Scientist: The target is a response regulatory domain-containing protein from Methylobacteriaceae.

Target sequence: MSIPPNASATRVLIVEDEDLVRMMAVDMLEDAGFAVVEAACADEAWAILQSRSDIGVLFTDIEMPGSMNGFVLAARVAERWPQIRLVITSGRCRPAPRDVPDHGMFVPKPYLADQVLRAFERARAH

Starting binder sequence: NRRRRRLRRIKRKLRAELELTLEHVRELKRRIRSGEATDEDREEFAWYKDYKVRWLEKYVERIVEMDEDDDEDTRFFKEMVKKLKEEVKDQ

In silico complex, binder last:
Amino acid sequence: MSIPPNASATRVLIVEDEDLVRMMAVDMLEDAGFAVVEAACADEAWAILQSRSDIGVLFTDIEMPGSMNGFVLAARVAERWPQIRLVITSGRCRPAPRDVPDHGMFVPKPYLADQVLRAFERARAH
Amino acid sequence: NRRRRRLRRIKRKLRAELELTLEHVRELKRRIRSGEATDEDREEFAWYKDYKVRWLEKYVERIVEMDEDDDEDTRFFKEMVKKLKEEVKDQ
């Protein structure tokens, strides 16, 4: 399917601790024309967000090990950078409604390219 | 280069994932057929059938597109997806 690259300016920060999932997602997003920055944990993602001003979408797993989980990360990002669109993913099929930030989108794992891209289109900045 | 190193790492991870998934699906199927399955086992099997196996198939398709030179890995990945699809069939 050939589509003009009109959305290529959007930079996505993907936060995913599982190497296979992260690498395949990066490939998928780059193939769709996005610029991608990757992080293996929430702390790394936070440092990236503090050092960059060009992140338009945060695509994060909420079920990550570590000192800060993806839910805390998403909440802090929503507060500090309301212009960043939030898309969260989880291995759970049906998270509680309160686990999804307002105007954010949820994509269950395992996800396919079309599910993620539609979530990106539907997610709204605050 | 960096892309080639990433592809090799992906293939290694995908091999391990396919092997573990097949073993787990077979065990869930055994439990279902023997009447030993819990509701959680049945839900997990449905998740493999409806989502995970399809997701792994798409990963394999992408890898095959990216690396047509690696005959042994490509054959293994295709065969494993075929096995997984057969294991999750209802009939």

Colleague: Every structure and binding effect we discuss is inferred by computation rather than measured.

Scientist: Arg3, in the binder's first helix, grazes the target's Asp27. Should I expect R3Q to boost binding?

Colleague: No, expect a decline. The mutant has no reliable predicted pose. Glutamine may miss the attraction that arginine feels toward that acidic residue.

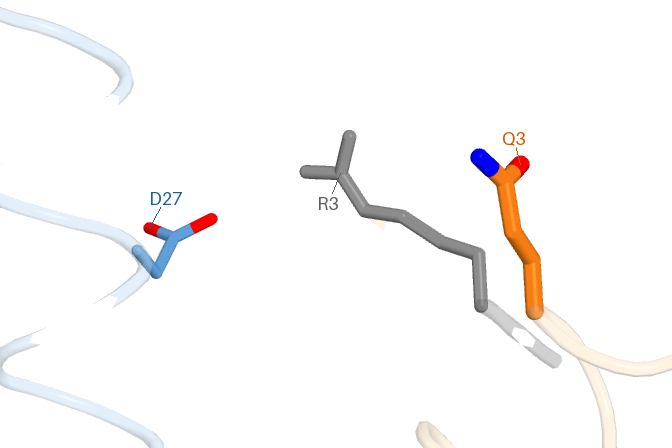
R3Q near target Asp27, with the mutant overlaid on the earlier pose, the old side chain gray, the new one orange and target residues blue. Each close-up shows one of several predicted models, with close polar atoms joined by dashes; some don't hold up in repeat predictions, and the text doesn't count them.

Scientist: Arg62, in the binder's second helix, lies against the target's Met24 and forms salt bridges with Asp27 and Asp31. Explain what R62K does to binding.

Colleague: It is predicted to impair binding, and the placement becomes uncertain. Lysine keeps the charge, so arginine's broad, flat end may be what matters.

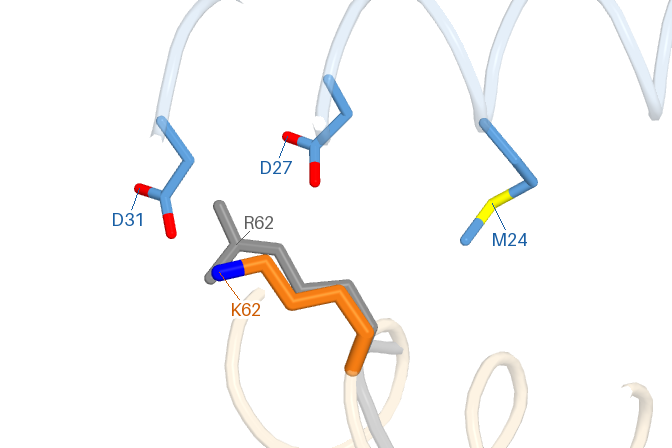
R62K overlaid on the earlier pose, with target Met24, Asp27 and Asp31.

Scientist: The binder's second-helix Lys58 touches Leu112 in a target loop. Where does K58V stand relative to the running best?

Colleague: Ahead in predicted binding, so it becomes the running best. Valine keeps the Leu112 contact, and a compact hydrocarbon probably suits leucine better than a flexible, charged chain does.

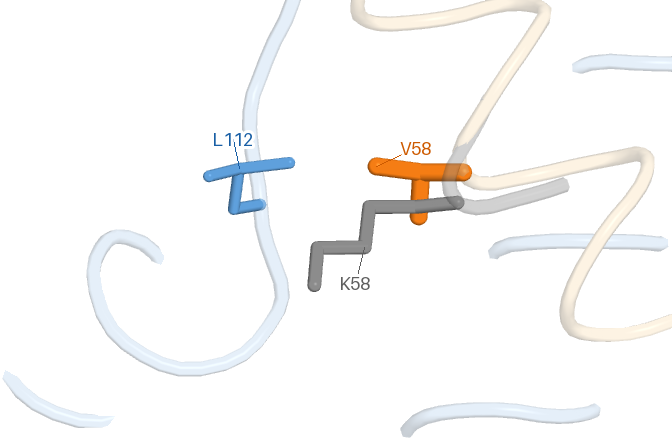
K58V beside target Leu112.

Scientist: The binder's Arg6 pairs with the target's Glu30, while Arg62 meets Met24, Asp27 and Asp31. Should I expect R6E with R62G to help?

Colleague: No, expect a steep decline, with no dependable pose. Glutamate would face a like charge, and glycine removes a side chain while loosening the helix. Either could be responsible.

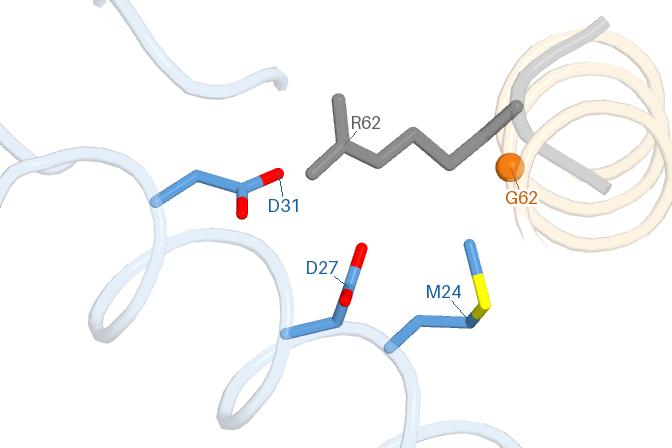
R62G with target Met24, Asp27 and Asp31.

Scientist: In the running best, the binder's Arg3 forms a salt bridge with the target's Asp27. What does R3L do?

Colleague: It weakens predicted binding and leaves the pose unresolved. Leucine, like glutamine, cannot supply a positive charge, which this position seems to need.

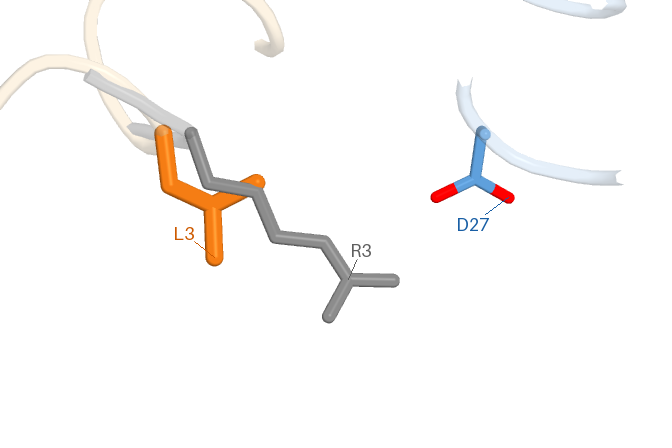
R3L overlaid on the earlier pose, near target Asp27.

Scientist: The binder's Arg6 pairs with target Glu30, and its second-helix Tyr51 rests against target Pro110. Where does a mutant with R6F and Y51M stand?

Colleague: About level in the predictions, so neither replacement is kept. Phe6 lies against the target's Met23 and Asp27, and Met51 still meets Pro110. The binder's Ile10 gains target Leu20, but its Arg3 and Met66 lose Asp27. New nonpolar contact may offset the lost salt bridges.

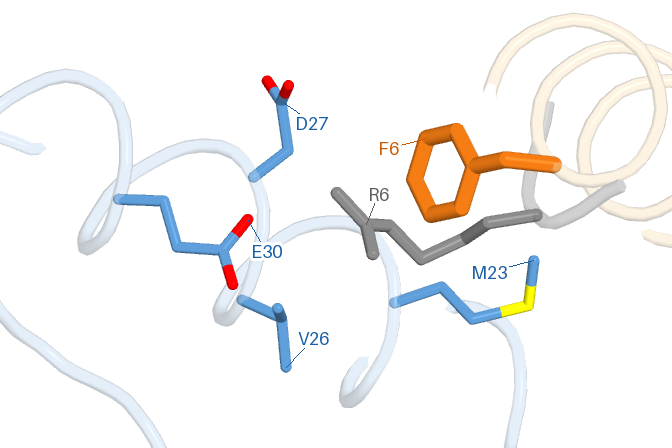
R6F with target Met23, Val26, Asp27 and Glu30.

Scientist: Tyr59, in the binder's second helix, covers Leu20 and Met24 on the target helix. Is Y59R likely to boost binding?

Colleague: No, a large drop is predicted, and no pose is convincing. Putting a charge where a ring covers hydrophobic side chains is probably costly.

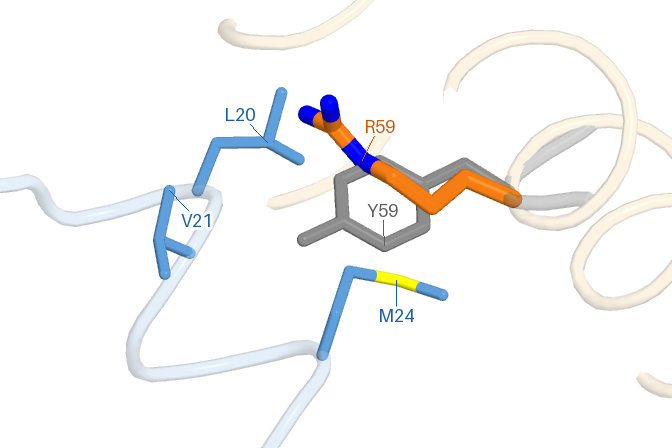
Y59R overlaid on the earlier pose, with target Leu20, Val21 and Met24.

Scientist: Ile10, in the binder's first helix, nestles against the target's Met23 and Met24. Explain the effect of I10V.

Colleague: It severely impairs predicted binding, leaving the placement in doubt. Valine is just one carbon smaller, which suggests that the methionines need isoleucine's full reach.

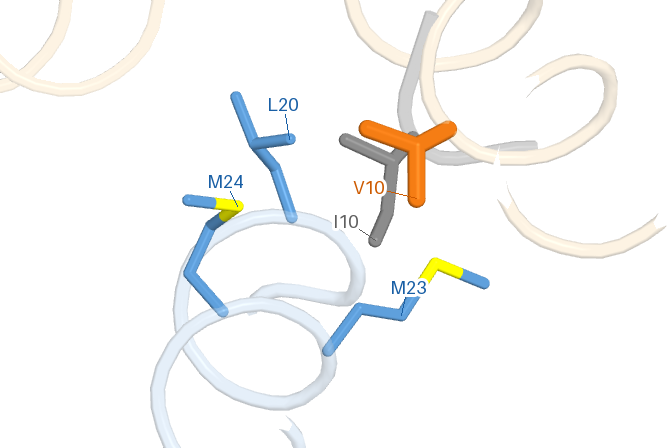
I10V with target Leu20, Met23 and Met24.

Scientist: Return to the binder's Tyr51, against the target's Pro110. How does Y51L compare with the running best?

Colleague: It falls behind in predicted binding. Leucine only brushes the target's Gly91 and Pro110. A ring or a flexible methionine may reach the proline more easily, though methionine appears only alongside another replacement.

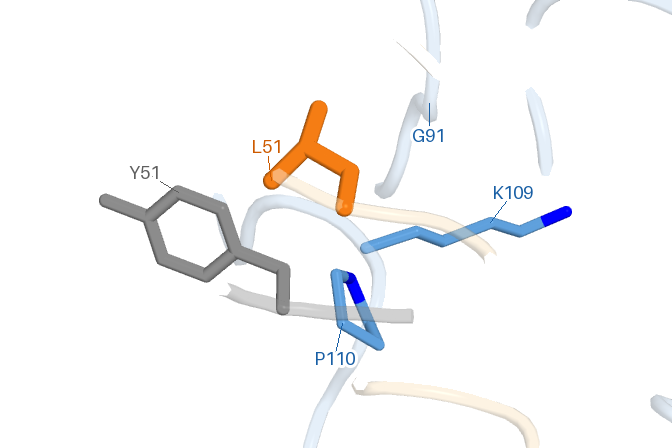
Y51L with target Gly91, Lys109 and Pro110.

Scientist: The binder's Glu17 leans on target Leu20, and its Ile63 skims target Met24. Should I expect a boost from E17D with I63V?

Colleague: No, expect essentially no change, and the running best stays. The shorter Asp17 hardly reaches Leu20, while Val63 settles against Met24. These shifts may cancel, or both may be minor.

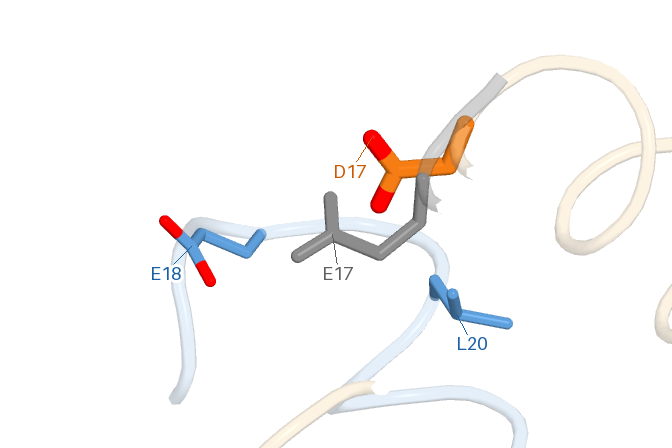
E17D with target Glu18 and Leu20.

Scientist: The binder's Ile10 meets the target's Met23 and Met24, and Arg62 meets Met24, Asp27 and Asp31. What do I10V and R62N do together?

Colleague: They sharply impair predicted binding, with no trustworthy pose. I10V is very damaging alone, so this says little about asparagine.

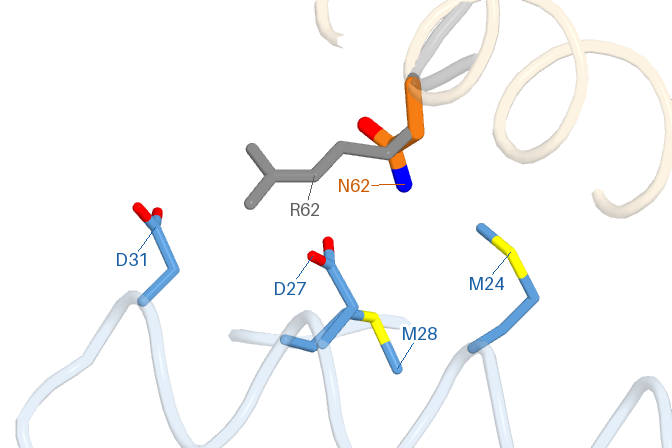
R62N overlaid on the earlier pose, with target Met24, Asp27, Met28 and Asp31.

Scientist: The binder's Arg6 and Glu44 form salt bridges with the target's Glu30 and Arg92, respectively. Where does R6Q with E44V stand?

Colleague: Behind the running best, by prediction. Gln6 only grazes the target's Met23, and Val44 has no lasting contact. Losing both charge pairs with little in return is a plausible cause, but their shares can't be separated.

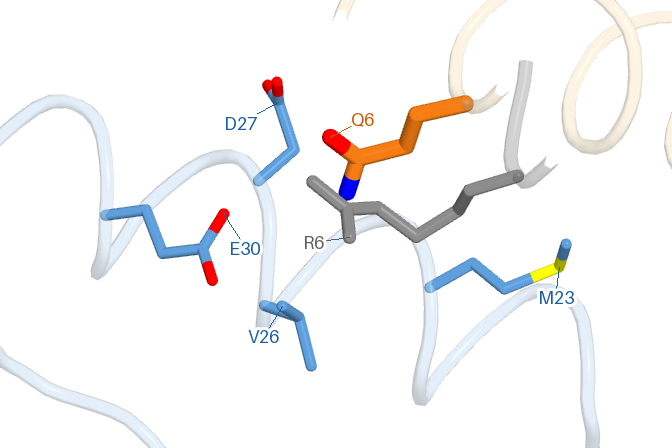
R6Q with target Met23, Val26, Asp27 and Glu30.

Scientist: The binder's Arg62 still touches target Met24 and pairs with Asp27 and Asp31. Should I expect R62Y to boost binding?

Colleague: Yes, a boost is likely, and this becomes the running best. Tyrosine lies along the target's Met24, Asp27 and Met28, hydrogen bonding to Asp27 and the Met28 backbone. The binder's Arg3 gains contact with target Asp31 and its Arg6 with Val26, while its Met66 loses Asp27. Given the lysine result, a broad side chain that can hydrogen bond seems more valuable here than charge.

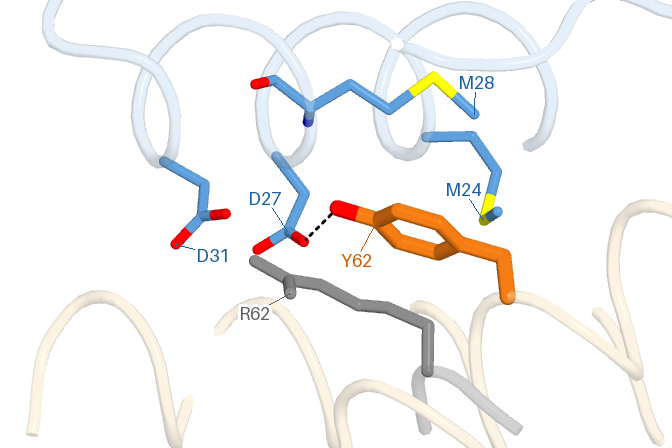
R62Y with target Met24, Asp27, Met28 and Asp31.

Scientist: The binder's Arg3 now bridges the target's Asp27 and Asp31. Explain what R3Q does in this setting.

Colleague: It impairs predicted binding again. Gln3 makes only glancing contact with Asp31, and a new contact between binder Ile10 and target Asp27 doesn't compensate. With position 62 neutral, Arg3 is probably an important partner for these aspartates.

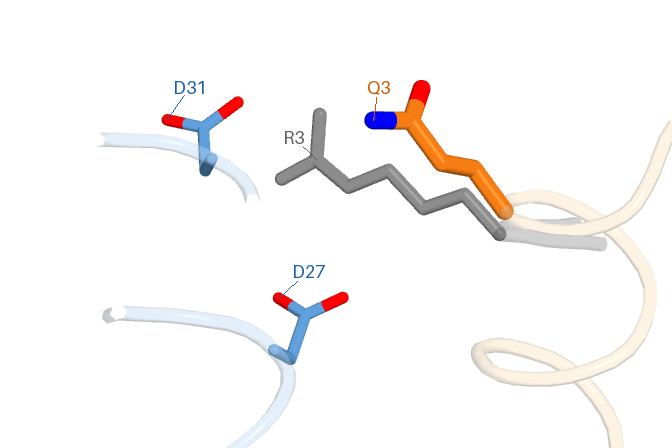
R3Q with target Asp27 and Asp31.

Scientist: The binder's Lys13 pairs with target Asp19 and touches Met23, while its Trp55 contacts target Val21 and Pro110. Where does K13Q with W55L stand?

Colleague: Far ahead in predicted binding, and both replacements enter the running best. Gln13 keeps Met23 and hydrogen bonds to the target's Leu20 backbone. Leu55 keeps Pro110, while the binder's Tyr51 gains contact with Lys109 and Pro110, and its Arg54 with Pro110. Removing tryptophan's bulk may let the second helix settle against that loop, but neither replacement can be credited alone.

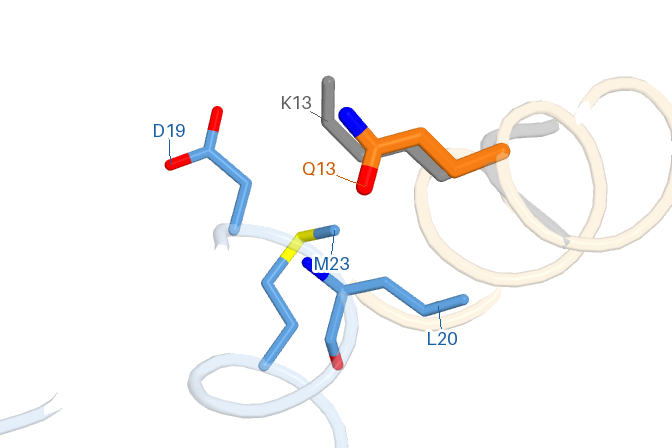
K13Q with target Asp19, Leu20 and Met23.

Scientist: The binder's Glu17 touches target Leu20, and its Tyr59 now covers Leu20, Val21 and Met24. Would E17K with Y59R boost binding?

Colleague: No, expect a large decline. Lys17 has no persistent contact. Arg59 pairs with the target's Glu18 and keeps Leu20, but abandons Val21 and Met24. The binder's Ile10 gains Leu20, and its Arg54 loses Pro110. Since Y59R also does badly alone, a salt bridge apparently cannot replace that hydrophobic cover.

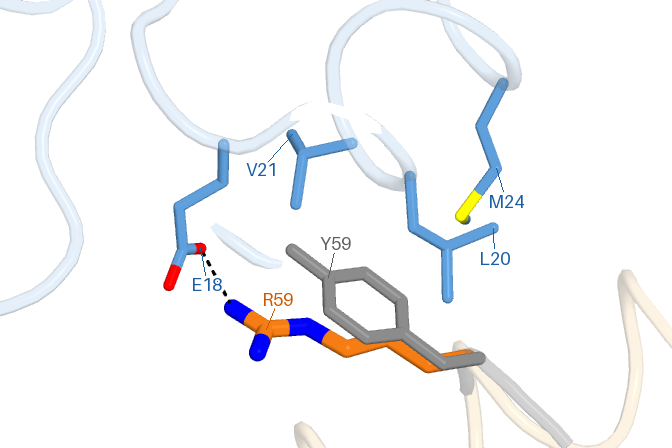
Y59R with target Glu18, Leu20, Val21 and Met24, the old binder overlaid on the new pose.

Scientist: Trp47, in the binder's second helix, lies against Arg92 in a target loop. What does W47R do?

Colleague: It leaves predicted binding about unchanged and isn't kept. Arg47 sits close to the like-charged Arg92, so the contacts don't explain the tolerance.

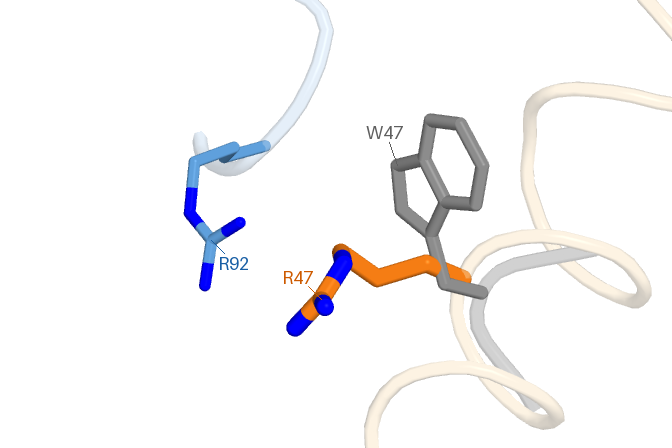
W47R beside target Arg92.

Scientist: The binder's Arg3 bridges target Asp27 and Asp31, and its Tyr59 covers Leu20, Val21 and Met24. Where does R3N with Y59F stand?

Colleague: Behind in predicted binding, so the running best stays. Asn3 has no stable contact, although the binder's Arg2 takes over the salt bridges to both aspartates. Phe59 preserves tyrosine's contacts. Earlier results make losing Arg3 the likelier cause, but a role for the tyrosine hydroxyl isn't excluded.

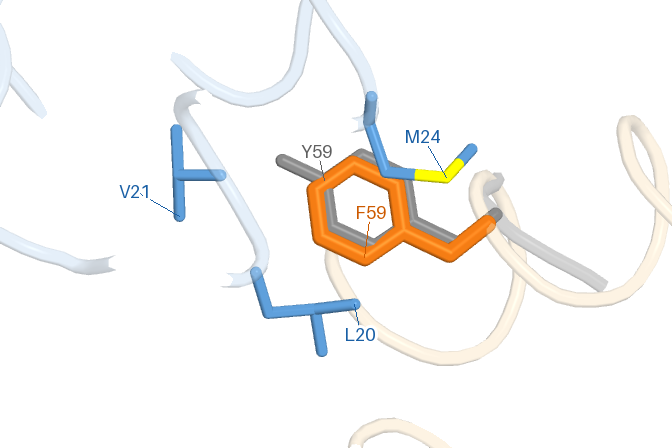
Y59F with target Leu20, Val21 and Met24.

Scientist: Which design is best overall?

Colleague: The one carrying K58V, R62Y, K13Q and W55L. It is predicted to bind far better than the starting design, with a confidently modelled interface.

Its sequence is: NRRRRRLRRIKRQLRAELELTLEHVRELKRRIRSGEATDEDREEFAWYKDYKVRLLEVYVEYIVEMDEDDDEDTRFFKEMVKKLKEEVKDQ

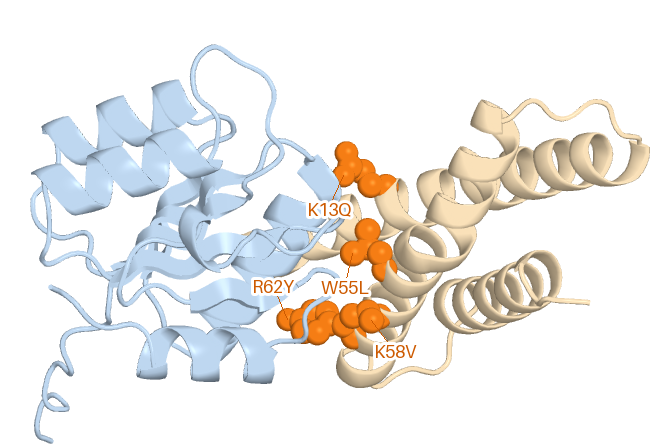
The final complex, with the target pale blue, the binder pale orange and side chains that differ from the start as orange spheres.

Scientist: What does this target want from a binder?

Colleague: The predictions favor close hydrophobic cover of the target helix around Leu20, Val21, Met23 and Met24. That means isoleucine at binder position 10 and an aromatic ring at 59. At 62 they favor tyrosine, which spans Met24 and Met28 and hydrogen bonds to Asp27. The target's acidic Asp27, Glu30 and Asp31 are met by the binder's Arg3 and Arg6, with the evidence clearest for Arg3.

Against the target loop bearing Pro110 and Leu112, they favor tyrosine at binder position 51 and a compact nonpolar valine at 58. Leucine at 55 and glutamine at 13, which reaches the target's Leu20 backbone, are favored as a pair. Position 47 appears more forgiving.

They argue against shortening the binder's Ile10, putting arginine at 59, neutralizing Arg3, or using leucine at 51 or lysine at 62.